The starting design is an antibody Fv, a paired heavy and light variable domain, directed at a DUF4248 domain-containing protein from Aquimarina.

Target sequence: MSGTIGKTNKRYKAVSKTVLHQAYQCSPYTFRQWIKKINRKLGSYSGGLYTPKQVKIIIDHLGEPPLLEDVIYQSKY

Starting design: VH: QVQLVQSGAEVKKPGSSVKVSCKASGDISGNYTISWVRQAPGQGLEWMGGIIPLYGITNYAPKFQDTVTITADKSTNTVYMEMRSLRSEDTAVYYCASTDHSSPNDFAFDPWGQGTLVTVSS VL: QSALTQPASVSGSPGQSITISCTGTSSNIGGFDLVSWYQQHPGKAPKLMIFDVSKRPSGVSNRFSGSKSGNTASLTISGLQVEDEADYYCSSFEPKIRQHVFGGGTKLTVL

Residues are numbered sequentially along each chain, not by an antibody convention. Binder residues are marked heavy or light, and all others belong to the target. Every structure and binding effect here is computed rather than measured, and may be mistaken.

The Fv sits across helices and their adjoining loops. Light Phe32, Leu34, Phe93 and Pro95 gather with heavy Phe107 around the target's helical Trp34. Heavy His101 and Asp106 hydrogen-bond to the target loop spanning Gln25 to Ser27, while heavy Tyr55, heavy Ile57 and light Arg98 rest against Pro66 and Leu67. This design is the first incumbent, the best so far, on which each round builds.

## Round 1: heavy 52 and light 32

Binding after heavy Ile52Phe and light Phe32Gln is predicted to be far worse than the incumbent's. In the incumbent, heavy Ile52 in CDR-H2 touches Gln25, and light Phe32 in CDR-L1 lies against Trp34, His61 and Leu62. The variant has no reliable pose. Added bulk at the first site or a lost aromatic face at the second could be responsible.

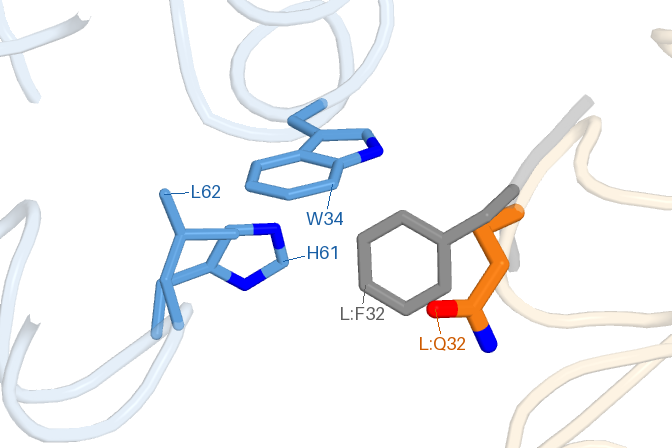
Light Phe32Gln is overlaid on the earlier pose beside Trp34, His61 and Leu62, with the old side chain gray, the new one orange and target residues blue. Each close-up shows one of several predicted models, with close polar atoms joined by dashes; the text counts only contacts that most of the models share.

## Round 2: heavy 105 and 106

Should heavy Asn105Gln and Asp106Glu be adopted, the target is expected to be held more tightly. Both lie in CDR-H3, where heavy 105 makes no lasting contact in either form. Heavy Glu106 keeps the aspartate's hydrogen bonds to the Ser27 backbone and the Ser27 and Thr30 side chains, while its packing moves from Thr30 to Ser27.

A longer arm may present the carboxylate more comfortably, but the mutations are not separated, and some contacts of heavy Ile52, His101 and Phe107 lapse. Both mutations enter the incumbent.

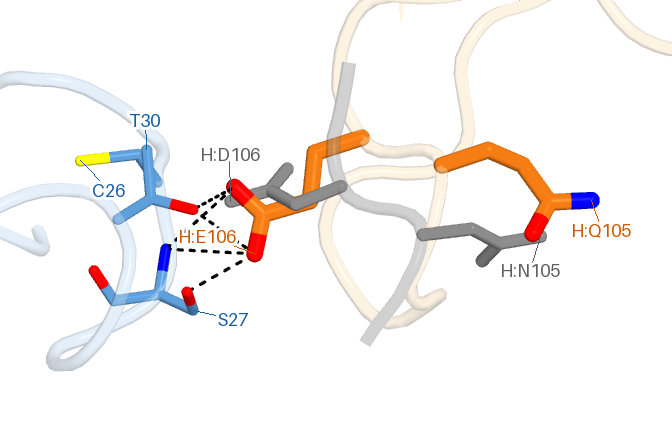
Heavy Asp106Glu and Asn105Gln are shown with target Cys26, Ser27 and Thr30.

## Round 3: heavy 55

Heavy Tyr55Leu has compromised affinity in the prediction and is set aside. Old and new side chains both lean on Leu67 from CDR-H2, so the contacts do not explain the loss. A flat ring may cover this surface better than a branched chain.

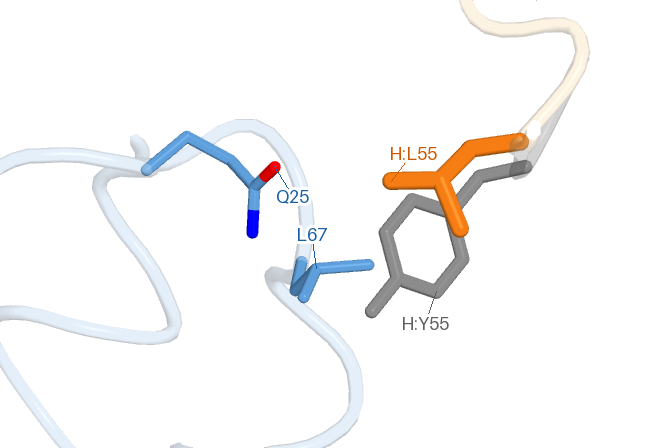
Heavy Tyr55Leu is shown with target Gln25 and Leu67.

## Round 4: heavy 106 and light 98

With heavy Glu106Asp and light Arg98Tyr, modelled binding falls far below the incumbent's. No dependable pose shows what becomes of the bonds to Ser27 and Thr30, or of the packing of light Arg98, in CDR-L3, on Pro66. Aspartate made those bonds in the starting design, so suspicion falls more on the rigid tyrosine, or on the combination.

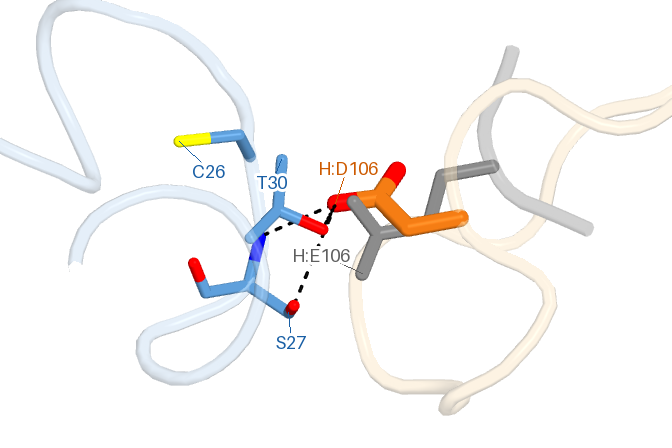
Heavy Glu106Asp is shown with target Cys26, Ser27 and Thr30.

## Round 5: heavy 106

Should heavy Glu106Arg be adopted, the computed hold on the target will be much weaker. The variant finds no convincing pose. The backbone NH and hydroxyls around Ser27 and Thr30 suit a carboxylate, which accepts hydrogen bonds. Arginine is a larger, positively charged donor and probably cannot take over that role.

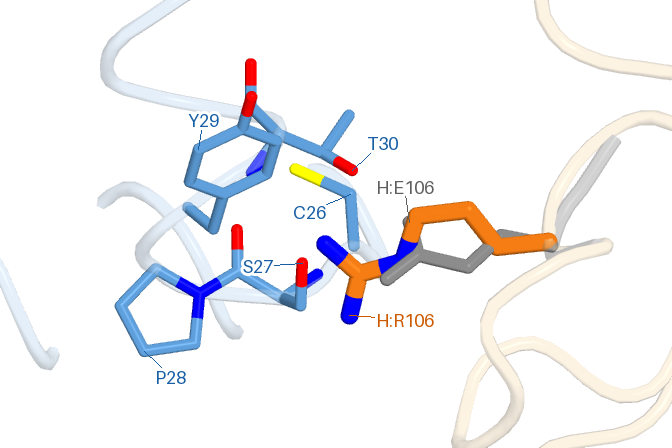
Heavy Glu106Arg is overlaid on the earlier pose near target Ser27, Tyr29 and Thr30.

## Round 6: light 34

For light Leu34Gln, predicted affinity is greatly improved. The leucine in CDR-L1 only packs against the target's Trp34, whereas glutamine packs and also hydrogen-bonds to it. Tryptophan is mostly nonpolar but carries a ring NH, and an amide partner plausibly satisfies that group as leucine cannot.

Elsewhere, heavy Asn31 gains a hydrogen bond to Gln25, and heavy Ile52 touches that residue again. The variant becomes the incumbent.

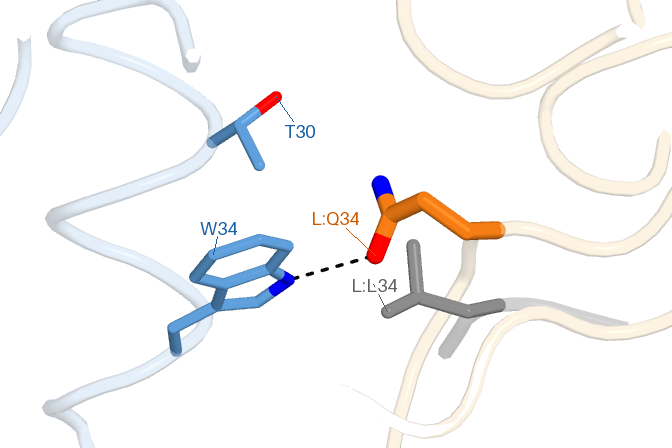
Light Leu34Gln is shown with target Thr30 and Trp34.

## Round 7: light 95

Binding after light Pro95Trp is predicted to be far poorer than the incumbent's. The compact proline in CDR-L3 fits against Trp34, and its replacement leaves no trustworthy pose. A large indole may crowd the site, and removing proline may also loosen the loop.

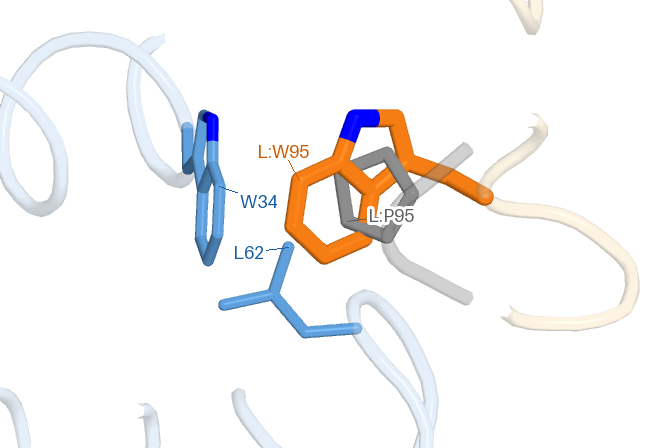
Light Pro95Trp is overlaid on the earlier pose beside target Trp34 and Leu62.

## Round 8: light 31 and 57

Should light Gly31Asp and Pro57Leu be adopted, the target is expected to be held about as tightly. Light Gly31 in CDR-L1 only grazes Lys37, while the aspartate packs against it and forms a salt bridge. Light 57, in CDR-L2, makes no steady contact either way.

Heavy Ile57 gains Pro66 and light Arg98 bonds to the Tyr24 backbone, but heavy Asn31, Ile52 and His101 lose contacts with Gln25. These changes may cancel, and a salt bridge often barely repays the cost of shedding water. The incumbent stands.

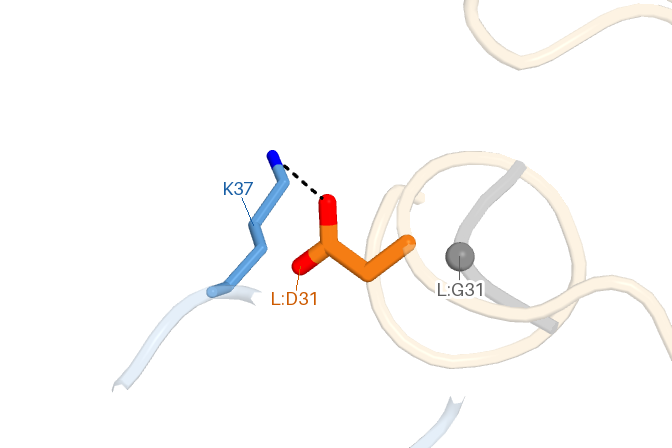
Light Gly31Asp is shown with target Lys37.

## Round 9: heavy 57 and light 98

For heavy Ile57Lys with light Arg98Gly, computed affinity is essentially unaltered. The lysine in CDR-H2 exchanges glancing contact with Pro66 and Leu67 for a salt bridge to Glu69. The glycine gives up the arginine's hydrogen bond to Gln25 and its packing on Pro66.

The pose shifts, and light Lys96 leaves Leu62. The arginine is thus dispensable in this setting, perhaps because the new bridge compensates. Neither mutation is kept.

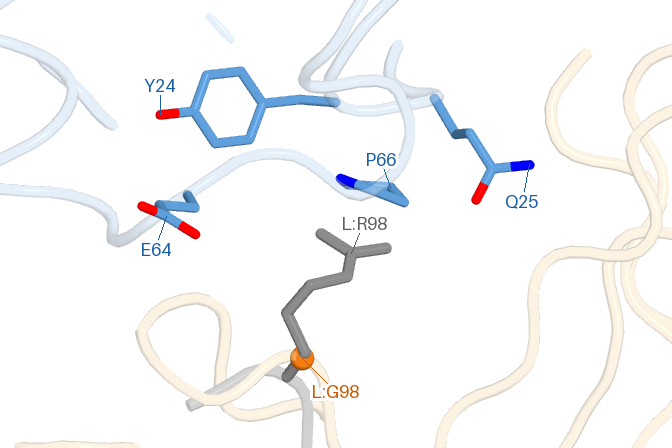
Light Arg98Gly is shown with target Tyr24, Gln25, Glu64 and Pro66.

## Round 10: light 33 and 97

Modelled binding after light Asp33Asn and Ile97Pro is better than the incumbent's. Neither original residue has a steady target contact. The asparagine in CDR-L1 merely brushes the target's Gln33, and the proline in CDR-L3 stays clear.

The new packing appears at other positions: light Pro95 on Leu62, light Lys96 on Gly63 and heavy Ile57 on Pro66. Proline may settle the loop in a useful shape, though removing the charge could also contribute. Both mutations are carried forward.

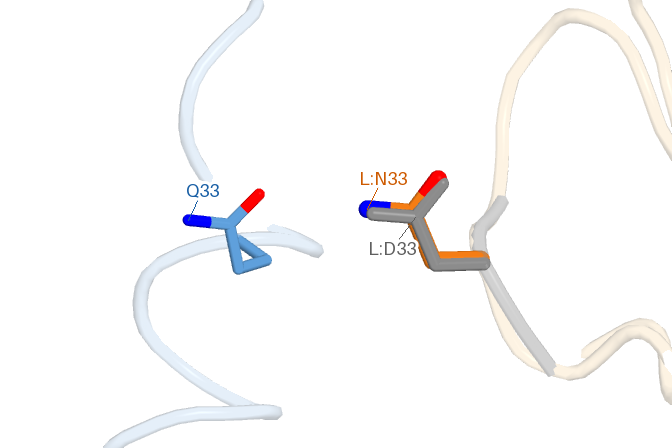
Light Asp33Asn is shown with target Gln33.

## Round 11: light 93

Should light Phe93Gly be adopted, the predicted grip on the target will be far weaker. The CDR-L3 phenylalanine forms part of the wall around Trp34, and without it no credible pose emerges. Glycine probably leaves a cavity and a more flexible backbone.

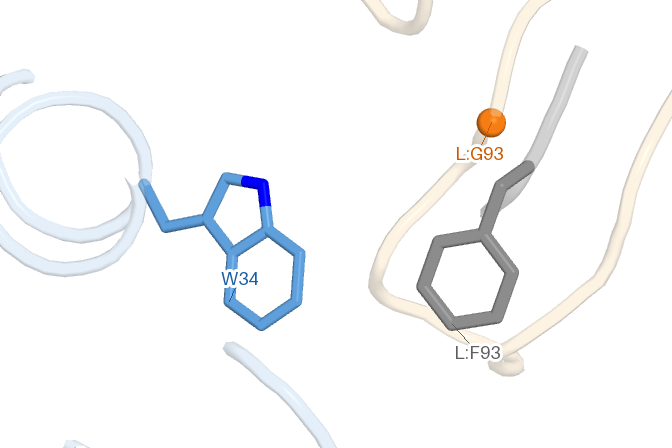
Light Phe93Gly is shown with target Trp34.

## Round 12: heavy 101 and 106

For heavy His101Thr with Glu106Thr, expected affinity is severely compromised. Heavy His101 packs on Gln25 and bonds to its backbone and side chain, while heavy Glu106 secures Ser27 and Thr30. The variant cannot be placed reliably. Threonine is polar but may be too short for either job, and the two effects cannot be separated.

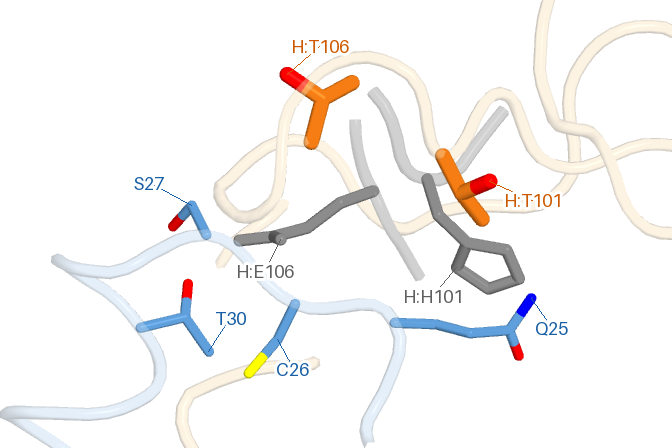
Heavy Glu106Thr and His101Thr are overlaid on the earlier pose with target Gln25, Cys26, Ser27 and Thr30.

## Round 13: light 32 and 98

Binding after light Phe32Asn and Arg98Gln is computed to be much worse than the incumbent's. Light Phe32 covers Trp34, and light Arg98 now bonds to Gln25 and the Tyr24 backbone while resting on Pro66. The variant's pose is uncertain. Since the arginine was expendable in round 9, the lost ring is the likelier cause, although it is not tested alone here.

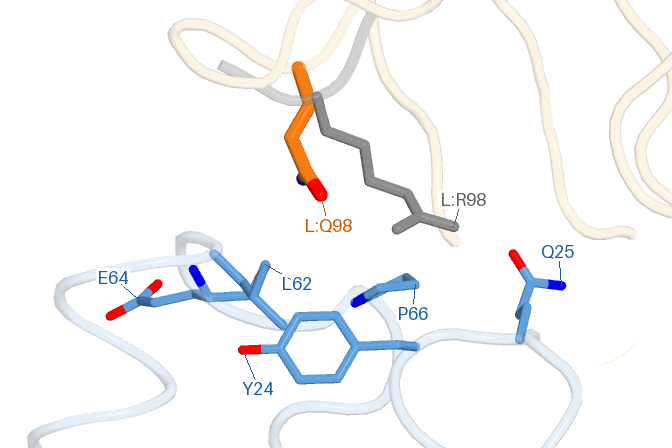
Light Arg98Gln is overlaid on the earlier pose near target Tyr24, Gln25 and Pro66.

## Round 14: light 95 and 98

Should light Pro95Thr and Arg98Leu be adopted, the target is predicted to be held far more weakly. Threonine retains the proline's contact with Leu62 but loses Trp34. Leucine packs on Tyr24, giving up the arginine's hydrogen bonds and its contact with Pro66.

Light Lys96 gains His61, but heavy Asn31 releases Gln25, and heavy Ile52 and Ile57 leave Pro66. The damage appears to spread across both chains and cannot be assigned to one mutation.

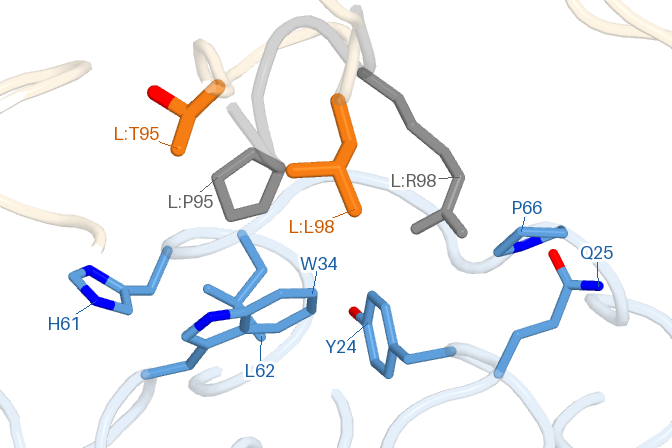
Light Arg98Leu and Pro95Thr are shown with target Tyr24, Gln25, Trp34, Leu62 and Pro66.

## Round 15: heavy 32 and 107

For heavy Tyr32Phe with Phe107Ile, modelled affinity is badly compromised. Heavy Tyr32 in CDR-H1 only skims Gln25, whereas heavy Phe107 in CDR-H3 lies against both Cys26 and Trp34. No firm pose results. Isoleucine's failure to fill the ring's place seems a likelier cause than the missing hydroxyl.

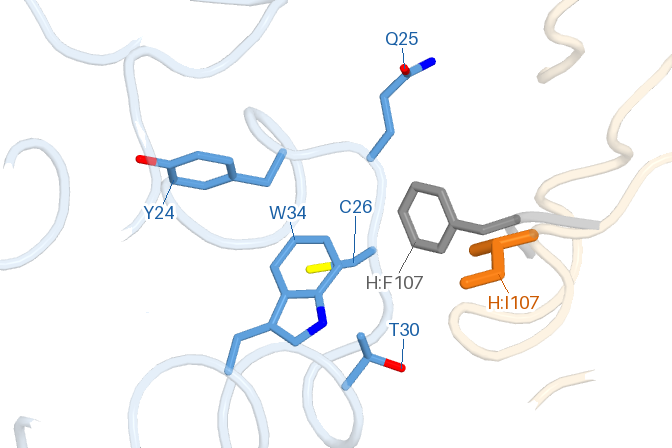
Heavy Phe107Ile is overlaid on the earlier pose near target Cys26, Thr30 and Trp34.

## Round 16: heavy 32 and 107 again

Predicted binding after heavy Tyr32Gln and Phe107Trp is far worse than the incumbent's. The glutamine skims Gln25 as the tyrosine does. The tryptophan keeps Cys26 and Trp34 and adds Gln25, but the pose shifts. Together with round 15, this suggests a space fitted to phenylalanine, although both rounds also alter heavy 32.

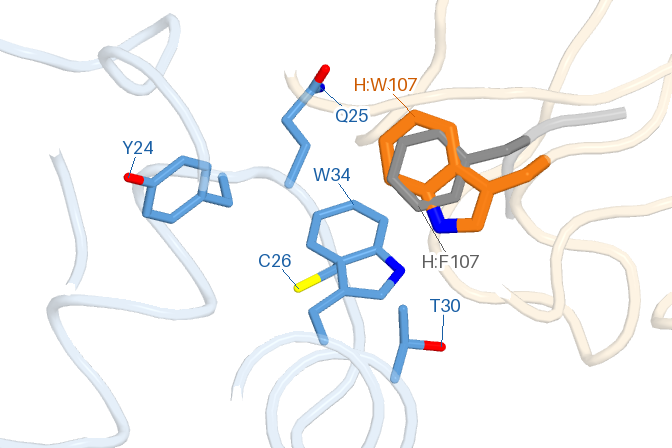
Heavy Phe107Trp is shown with target Gln25, Cys26 and Trp34.

## Round 17: light 32

Should light Phe32Met be adopted, the expected hold on the target will be much looser. The ring's packing against Trp34 gives way to an unresolved pose. Methionine is hydrophobic, so that property alone appears insufficient. A need for a flat aromatic face would explain this result and fit rounds 1 and 13.

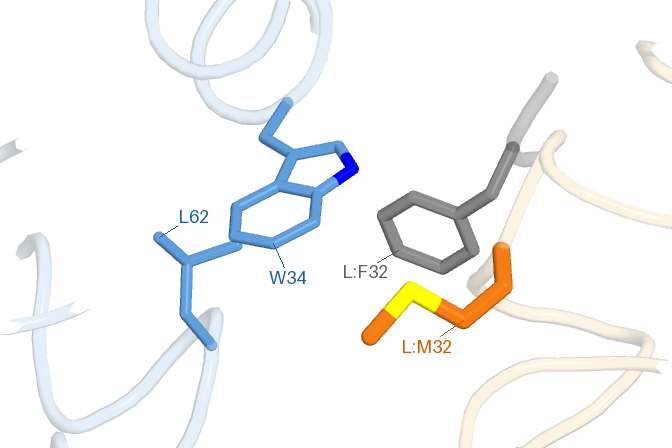
Light Phe32Met is shown with target Trp34 and Leu62.

## Round 18: heavy 32 and 55

For heavy Tyr32Asn with Tyr55His, predicted affinity is about unaltered, and the incumbent stays. Asparagine loses the faint contact with Gln25, while histidine preserves the packing on Leu67. Heavy His101 gains Cys26, but it and heavy Asn31 each drop a bond to Gln25.

Histidine's tolerance, set against leucine in round 3, supports a preference for a ring at heavy 55. The tolerance at heavy 32 points toward heavy 107 as the cause in rounds 15 and 16.

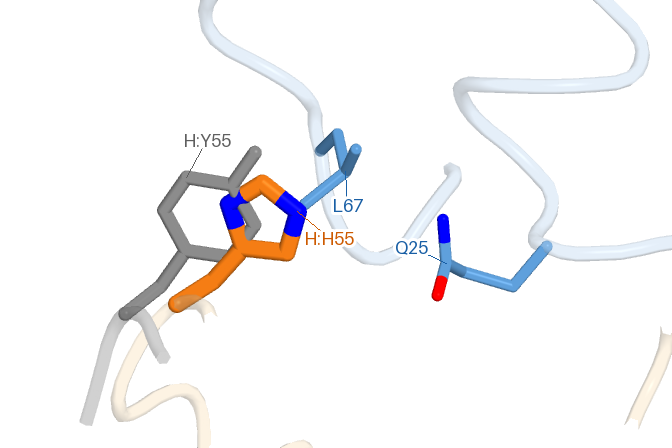
Heavy Tyr55His is shown with target Gln25 and Leu67.

## The resulting design

The best design overall comes from round 10 and carries heavy Asn105Gln and Asp106Glu with light Asp33Asn, Leu34Gln and Ile97Pro. Its interface is modelled with confidence, and it is predicted to bind far better than the starting design.

Final design: VH: QVQLVQSGAEVKKPGSSVKVSCKASGDISGNYTISWVRQAPGQGLEWMGGIIPLYGITNYAPKFQDTVTITADKSTNTVYMEMRSLRSEDTAVYYCASTDHSSPQEFAFDPWGQGTLVTVSS VL: QSALTQPASVSGSPGQSITISCTGTSSNIGGFNQVSWYQQHPGKAPKLMIFDVSKRPSGVSNRFSGSKSGNTASLTISGLQVEDEADYYCSSFEPKPRQHVFGGGTKLTVL

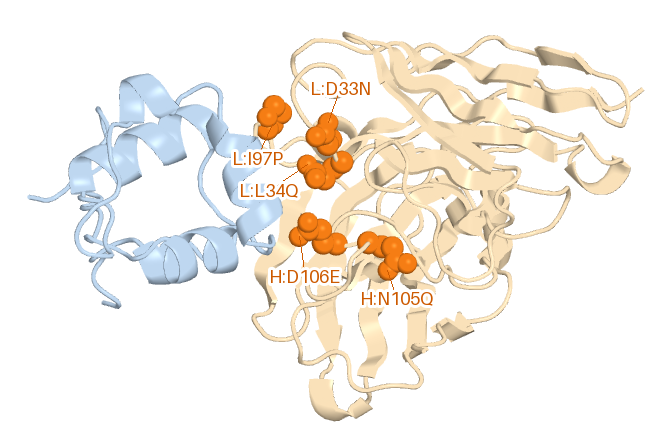
The whole final complex shows the target in pale blue and the binder in pale orange, with side chains that differ from the start as orange spheres.

The predictions favor a closely fitted enclosure for the target's Trp34: phenylalanines at light 32, light 93 and probably heavy 107, a compact proline at light 95, and a glutamine at light 34 to supply a hydrogen bond. Ser27 and Thr30 are best met by a carboxylate at heavy 106, with glutamate in the preferred design. Heavy Asn31 and His101 provide polar partners for Gln25.

Around Pro66 and Leu67, the favored arrangement has isoleucines at heavy 52 and 57 and a ring at heavy 55. Light Arg98 links this region to Tyr24 and Gln25, though it can be traded away in at least one combination. Light Lys96 holds the Asp60 backbone, Leu62 and Gly63, possibly helped by proline at light 97.

The predictions argue against removing or resizing the rings around Trp34 and against a positive charge at heavy 106. Added salt bridges to Lys37 or Glu69 bring no net predicted gain in the combinations tried.